A protein surface that mixes exposed aromatic rings with charged loops poses two problems at once: a binder must cover the nonpolar carbon, yet leave nearby charges with either water or a partner. The target here, a DUF669 domain-containing protein from Oscillospiraceae, presents such a surface to a nanobody. All structures and outcomes described are computational predictions, and none comes from an assay.

Target sequence: MRQYSDVKAAPNKAREIIPAGGYVAKVNAAVVETTDYGDRLIIYFDVIEGDYRGFFQKDYSEQNREDKKWRGIYRMYLPKDDGSEKDSWSKRTLGNVIWSFEASNNGYHWDWNESVLKDKLIGVLFRNKEWEYNGQTGWTTECCAVTDIESIRANKYRTPKDKPLSNKTPAGLTDLSNEDDKDLPWVMN

Starting nanobody: QVQLQESGGGLVQAGGSLRLSCAASGRSFSGLSMGWFRQAPGKEREFVTAINPFDDSTNYADSVKGRFTISRDNAKNTAYLQMNSLKPEDTAVYYCAGRRGGGITSPEKYDYWGQGTQVTVSS

Predicted structure:
């Protein structure tokens, strides 16, 4: 074996997790994606204020894999406009997303073009979420809602309720959290 | 759900420059890593460069570093490859590609492909 003079012995390191709570964020990208279950809005962001400024850029840069995942992400299913009970809920959620962007970005009016959301500000709300993998359980956080940045700055928001494994996604909805990988707090980046 | 079309290929003398464009149609451009691959006759398709959507970070094959520059314009749904100091060995069909996630070197991991544009560098 040849010598690798610049390699140092180091243990594998558990992934840092942003705490549950509210953060002021900036949008890096927003997309609408078609799935078998309907269209979904996906917002990629990073935190720009407070102790966790740049958290997701740091998290991304520290991953020790070729296919890195951007974990500053909010997903929601868009309304199917079919009159169902789920349709009413998704329209209410979309209304909140629209309001959150308009309230956070002076002079911005929602124009149904998600590509213009890049560089817009938004308040992001993280909850604790329980996970299970190979017989082990633990907790992580996920972005589950958005709000206006002034509520975040004024500390006038409620941290969303925890999502334990016993609160499974209702039948007919797809759980969007951790969809792209099985990243656990103890798993190496 | 995304269609890609390359343009800007052609014949150029060694030492010259070309700019390739990759126009995207569809709704998801801003959330994609955009990449360029090339294939010379009788060779496998090889990675040239990619740009990530999250932080605009870039990765380049060693053979093109310092000569090629990738960029993107989300308002125009277009990625670009600026090719300077071209060499005869840069002659290939150049393909634009897109994927969700970070840019990587493995072409089989890209979901969206253009039809290719020919670049020919004469000595």
């Amino acid at each position: 074996m040849r010598q690798y003079s610049d390699v140092k012995a180091a243990p594998n390191k558990a992934r840092e997790i942003i705490p549950a709570g509210g953060y002021v964020a900036k949008v890096n990208a927003a997309v609408v994606e078609t799935t078998d279950y309907g269209d979904r809005l996906i917002i990629y962001f990073d935190v720009i204020e407070g102790d966790y400024r740049g958290f997701f850029q740091k998290d991304y840069s520290e991953q020790n894999r070729e296919d890195k995942k951007w974990r500053g992400i909010y997903r929601m299913y868009l309304p199917k406009d079919d009159g169902s009970e789920k349709d009413s809920w998704s329209k209410r959620t979309l209304g909140n997303v629209i309001w959150s962007f308009e309230a956070s970005n002076n002079g911005y009016h929602w124009d149904w073009n998600e590509s213009v959301l890049k560089d817009k500000l938004i308040g992001v709300l993280f909850r604790n979420k329980e996970w299970e993998y190979n017989g082990q359980t633990g907790w992580t956080t996920e972005c589950c809602a958005v709000t206006d940045i002034e509520s975040i700055r004024a500390n006038k928001y409620r941290t969303p309720k925890d999502k334990p494994l016993s609160n499974k996604t209702p039948a007919g909805l797809t759980d969007l959290s951790n969809e792209d990988d099985k990243d656990l707090p103890w798993v190496m980046n | 759900q995304v269609q890609l079309q390359e343009s800007g290929g052609g014949l150029v003398q060694a030492g010259g420059s070309l700019r390739l464009s990759c126009a995207a149609s569809g709704r998801s451009f801003s959330g994609l890593s955009m990449g360029w691959f090339r294939q010379a006759p009788g060779k496998e398709r090889e990675f040239v460069t990619a740009i990530n959507p999250f932080d605009d970070s870039t990765n380049y094959a060693d053979s093109v570093k310092g000569r090629f520059t990738i960029s993107r314009d989300n308002a125009k749904n277009t990625a670009y490859l600026q090719m300077n100091s071209l060499k005869p060995e840069d002659t290939a069909v150049y393909y634009c590609a897109g994927r969700r996630g970070g840019g990587i070197t493995s072409p089989e991991k890209y979901d969206y492909w253009g039809q290719g544009t020919q670049v020919t560098v004469s000595s």

Residues are numbered sequentially along each chain, not by an antibody scheme.

In the starting design, the first running best, CDR1 pairs Arg27 with target Glu114. CDR2 rests Phe54 against target Tyr44, Tyr60 and Trp70, while Asp55 hydrogen-bonds to target Gln57. In CDR3, Arg99 forms a salt bridge with target Asp67, and Ile104 and Thr105 meet target Glu66.

## Candidate 1: position 28

Changing Ser28 to Phe in CDR1 is predicted to weaken binding. Serine hydrogen-bonds to the backbone of target Val32, whereas phenylalanine, lacking a hydroxyl, leans on target Val31. The new packing apparently does not repay the cost of fitting a ring here, and serine stays.

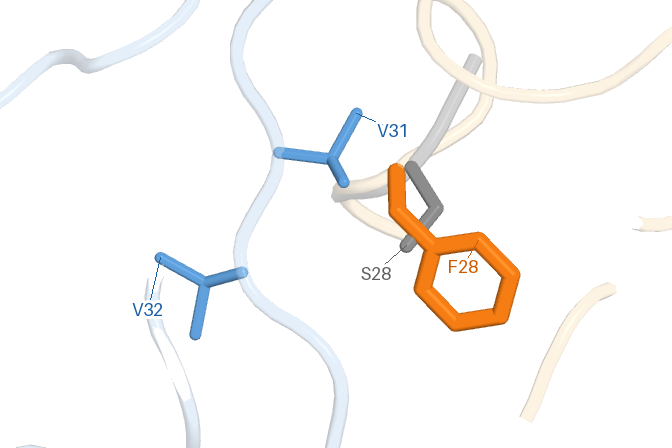
Ser28 to Phe near target Val31 and Val32, with the old side chain gray, the new one orange and target residues blue. Only one of the repeated predictions is pictured each time, with dashes for its possible hydrogen bonds; the text follows the consensus of the predictions, so the two can differ.

## Candidate 2: position 100

Arg100 to Leu in CDR3 gives a better predicted binder. Arginine only grazes target Val31 and Glu33, while leucine packs against both. A compact nonpolar side chain seems to suit this strand, despite the nearby acid. The binder loses the Arg27 salt bridge to target Glu114 and the Ser28 bond to target Val32, yet this candidate becomes the running best.

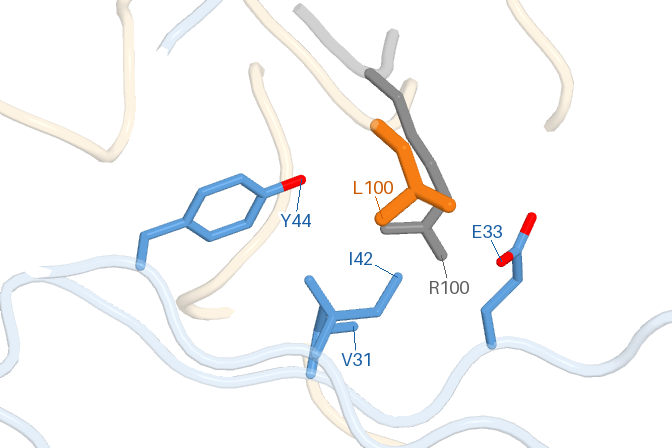
Arg100 to Leu beside target Val31, Glu33, Ile42 and Tyr44.

## Candidate 3: positions 103 and 105

Gly103 to Leu with Thr105 to Ser, both in CDR3, ranks worse. Position 103, previously without a stable contact, gains a backbone hydrogen bond to target Asp67, but serine loses threonine's bond to target Glu66. The binder shifts, and its Asp55 no longer hydrogen-bonds to target Gln57. This pair cannot show which change is responsible.

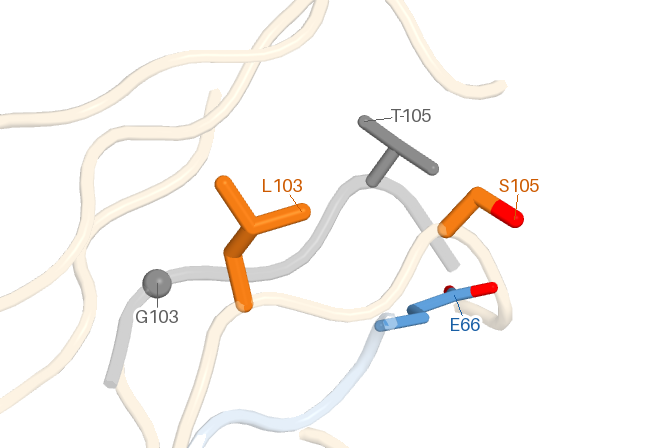
Gly103 to Leu and Thr105 to Ser, with target Glu66.

## Candidate 4: positions 29 and 109

Phe29 to Tyr in CDR1 with Lys109 to Ser in CDR3 leaves predicted binding about the same. Neither position holds a lasting contact with the target before or after, which probably explains the indifference. Neither change is kept.

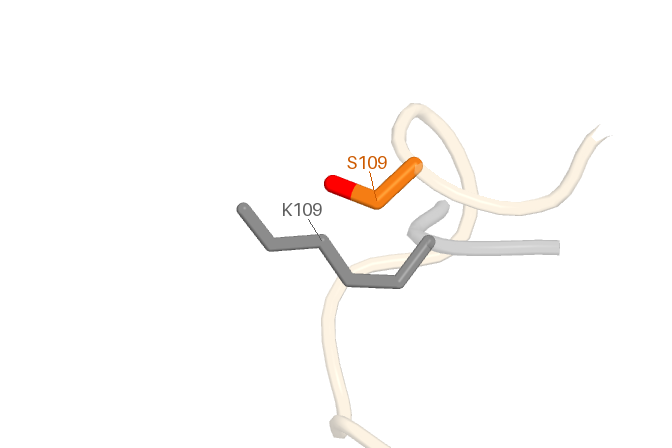
Lys109 to Ser, with no target residue close enough to draw.

## Candidate 5: positions 29 and 104

Combining Phe29 to Tyr with Ile104 to Ser in CDR3 yields a poorer predicted binder. Tyr29 remains uninvolved. Isoleucine lies against target Glu66 and Asp67, whereas serine hydrogen-bonds to the backbone of that glutamate in a shifted pose. Even acidic residues offer carbon to pack on, and losing that packing is the likely cost.

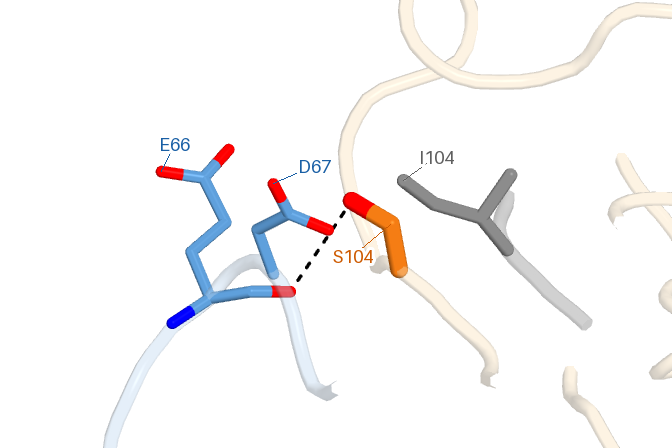
Ile104 to Ser beside target Glu66 and Asp67.

## Candidate 6: position 52

On its own, Asn52 to Phe in CDR2 is expected to hurt. A hydrogen bond to target Tyr60 gives way to ring packing on target Tyr60 and Trp70. Meanwhile the binder's Phe54 loses its contact with that tyrosine and its backbone bond to target Asn28, suggesting that the exchange does not pay in this setting.

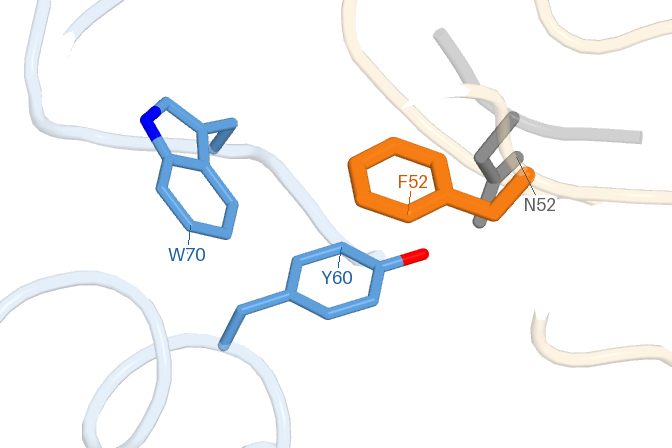
Asn52 to Phe with target Tyr60 and Trp70.

## Candidate 7: position 103

With Gly103 to Leu alone, predicted binding is far weaker. Where glycine has no regular partner, leucine merely brushes target Tyr60, and the binder's Asp55 loses both its hydrogen bond and its packing with target Gln57. In this setting the added bulk may disturb more than it contributes.

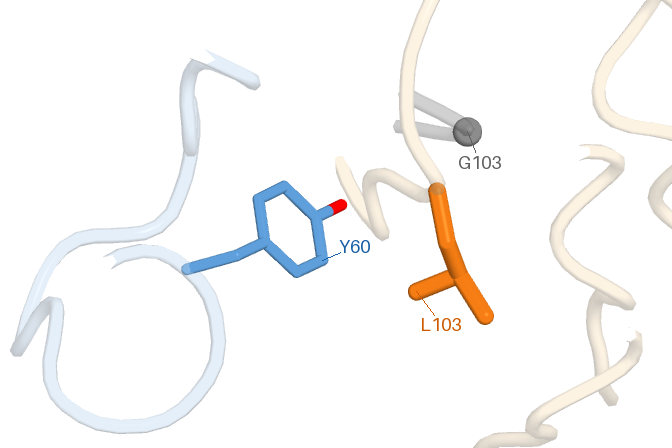
Gly103 to Leu near target Tyr60.

## Candidate 8: position 104

Ile104 to Ser, now by itself, ranks worse. Packing on target Glu66 and Asp67 dwindles to a faint touch on the glutamate. This isolates the change suspected in candidate 5 and supports the inference that the target loop prefers a larger, nonpolar partner here.

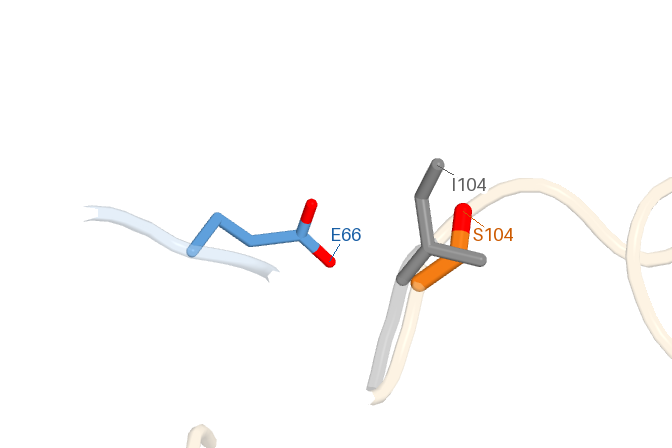
Ile104 to Ser near target Glu66, with the old binder laid onto the new pose.

## Candidate 9: position 54

Phe54 to Asn in CDR2 is predicted to weaken binding greatly. Phenylalanine sits among target Tyr44, Tyr60 and Trp70, and a small polar amide is presumably a poor substitute against those rings. The variant cannot be placed reliably on the target, so its contacts are unknown.

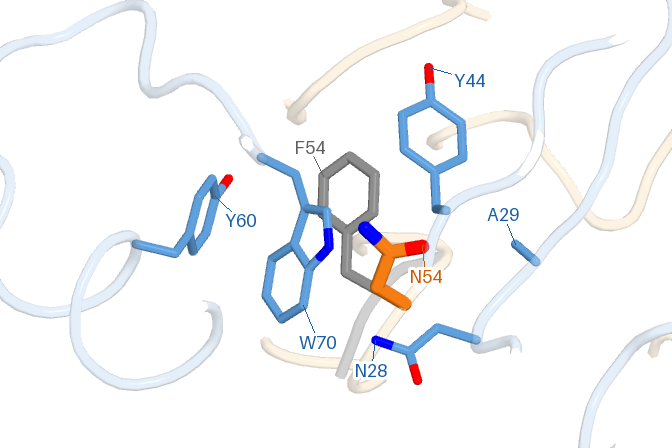
Phe54 to Asn laid onto the earlier design's pose, with target Asn28, Ala29, Tyr44, Tyr60 and Trp70.

## Candidate 10: position 29

Taken alone, Phe29 to Tyr ranks level with the running best and is not retained. Neither ring engages the target consistently, so the added hydroxyl appears to have nothing to gain.

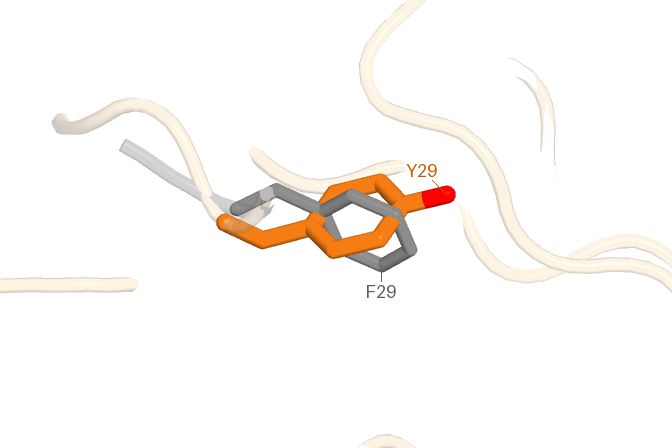
Phe29 to Tyr, with no target residue within drawing range.

## Candidate 11: positions 29 and 52

Phe29 to Tyr together with Asn52 to Phe makes a far poorer predicted binder. The amide that bonds to target Tyr60 is gone, and no dependable pose emerges. The pair fares worse than either change separately, for reasons the contacts do not reveal.

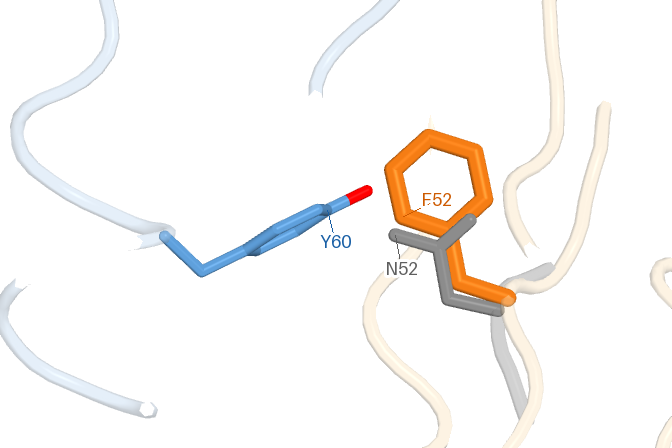
Asn52 to Phe near target Tyr60, with the variant laid onto the earlier design's pose.

## Candidate 12: position 27

Predicted binding is essentially unchanged by Arg27 to Asn in CDR1. In the running best, arginine hydrogen-bonds to target Thr34 and forms a salt bridge with target Asp39. Asparagine instead rests on target Glu114, while the binder's Ser28 gains hydrogen bonds to target Val32 and Glu114. The two polar arrangements seem comparable, and arginine stays.

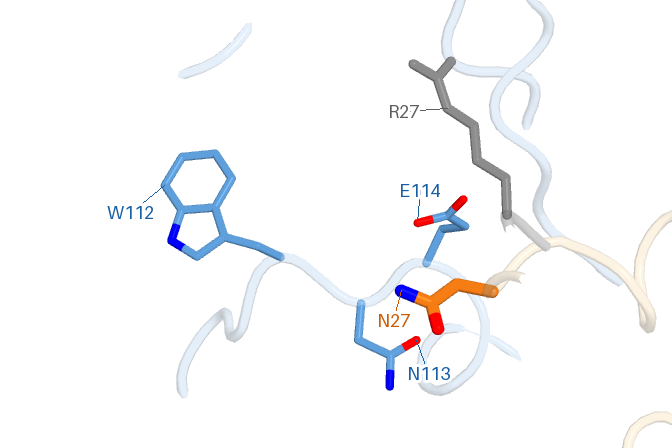
Arg27 to Asn near target Trp112, Asn113 and Glu114, with the old binder laid onto the new pose.

## Candidate 13: positions 54 and 55

Phe54 to Met with Asp55 to Gln, both in CDR2, ranks far worse. A flexible chain replaces the ring in the target's aromatic cluster, and a longer, neutral amide replaces the partner of target Gln57. No trustworthy pose results. Candidate 9 makes the lost ring a plausible cause, but the two changes are not separated.

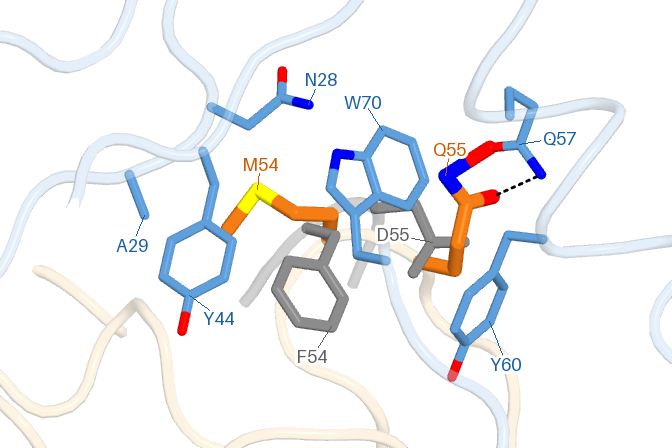
Phe54 to Met and Asp55 to Gln, with target Asn28, Ala29, Tyr44, Gln57, Tyr60 and Trp70.

## Candidate 14: position 32

Leu32 to Val in CDR1 is expected neither to help nor to hurt. Both side chains only skim target Val31, so shortening this one probably sacrifices little. Leucine remains.

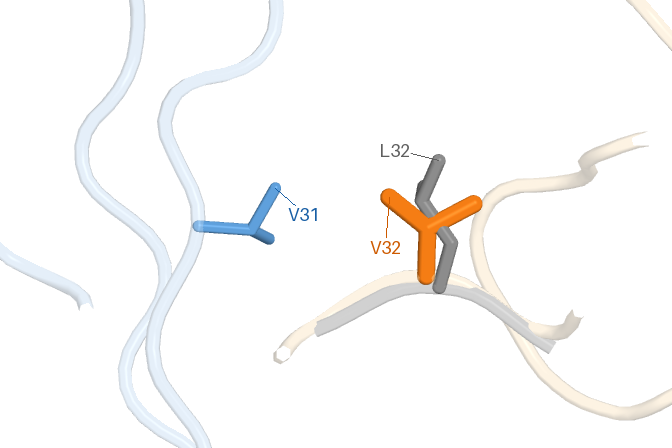
Leu32 to Val beside target Val31.

## Candidate 15: position 105

Thr105 to Arg in CDR3 ranks about the same and is set aside. Threonine hydrogen-bonds to target Glu66, while arginine scarcely reaches it despite their opposite charges. That hydrogen bond therefore looks dispensable.

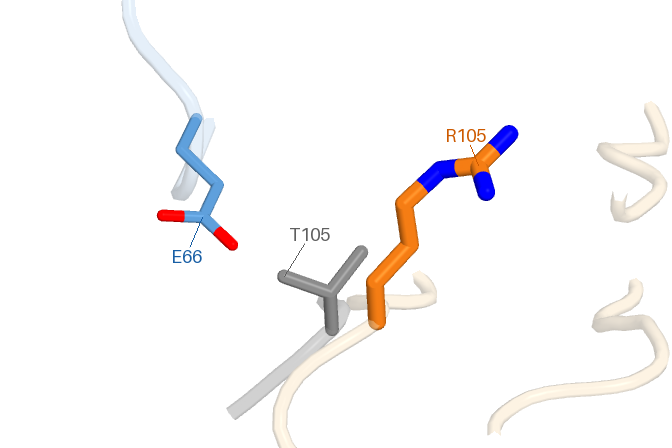
Thr105 to Arg near target Glu66.

## Candidate 16: position 102

Gly102 to Met in CDR3 is expected to hurt severely. Glycine lies in light contact with target Tyr60 and Lys68, and the methionine variant finds no convincing pose. There may be no room for the side chain, or the loop may need glycine's backbone freedom.

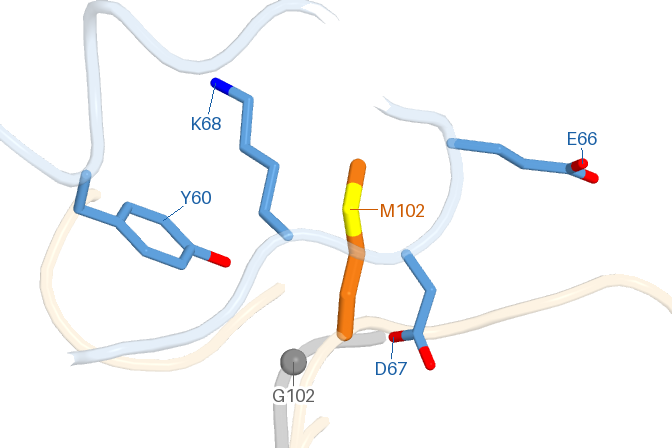
Gly102 to Met with target Tyr60, Glu66, Asp67 and Lys68.

## Candidate 17: positions 103 and 109

Predicted binding is far weaker when Gly103 to Leu accompanies Lys109 to Ser. Neither original residue contacts the target steadily, and the variant's placement is too uncertain to interpret. Leucine is the likelier cause, given candidates 4 and 7.

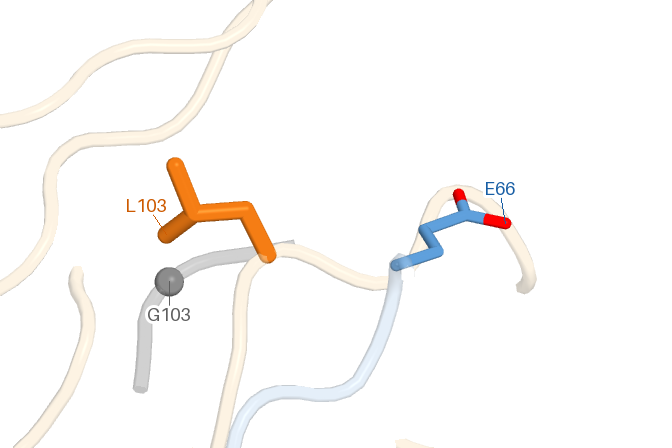
Gly103 to Leu near target Glu66.

## Candidate 18: positions 52 and 103

Asn52 to Phe with Gly103 to Leu is predicted to strengthen binding, and both changes join the running best. Phe52 again trades a hydrogen bond for packing on target Tyr60 and Trp70, and Phe54 again loses that tyrosine and its bond to target Asn28. Leu103 hardly meets target Tyr60.

This time, however, the pose shifts. The binder's Arg27 hydrogen-bonds to the backbone of target Trp112, lies against target Asn113 and forms a salt bridge with target Glu114. Since each change ranks worse alone, the gain belongs to the pair, perhaps through this reseating of the binder.

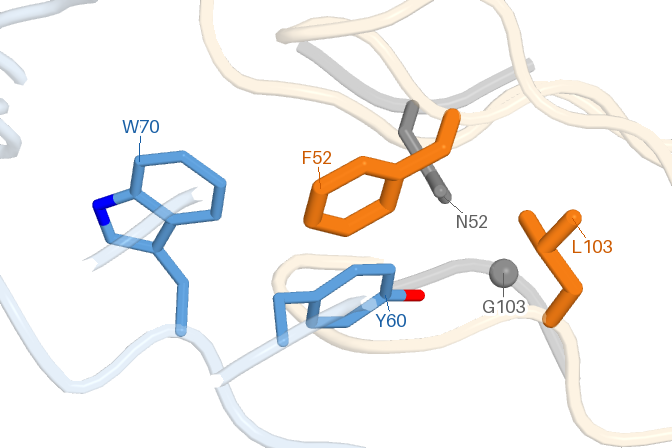
Asn52 to Phe and Gly103 to Leu, with target Tyr60 and Trp70.

## What the predictions favor

Candidate 18 is the best design overall. It carries Asn52 to Phe, Arg100 to Leu and Gly103 to Leu, ranks far better than the start, and has a confidently modelled interface.

Final nanobody: QVQLQESGGGLVQAGGSLRLSCAASGRSFSGLSMGWFRQAPGKEREFVTAIFPFDDSTNYADSVKGRFTISRDNAKNTAYLQMNSLKPEDTAVYYCAGRLGGLITSPEKYDYWGQGTQVTVSS

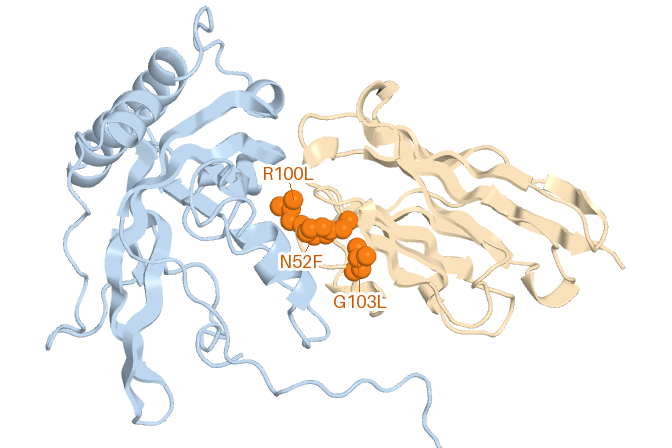
The final complex, with the target pale blue, the binder pale orange and side chains that differ from the start as orange spheres.

The predictions favor an aromatic center, with binder Phe54 against target Asn28, Ala29, Tyr44 and Trp70. They favor a second ring, Phe52, on target Tyr60 and Trp70, but among these candidates only alongside Leu103. Branched nonpolar side chains suit the flanks: Leu100 on target Val31, and Ile104 on target Glu66 and Asp67.

Polar contacts complete the modelled interface. Binder Asp55 meets target Gln57 and Arg99 pairs with target Asp67, though neither is tested alone, while Gly102 bonds backbone to backbone with target Lys68. Arg27 reaches target Glu114, although asparagine does about as well in the earlier pose. Binder positions 29, 32, 105 and 109 show little to gain.

The predictions disfavor small polar residues at binder positions 54 and 104, bulk at 28 and 102, and either Phe52 or Leu103 without the other.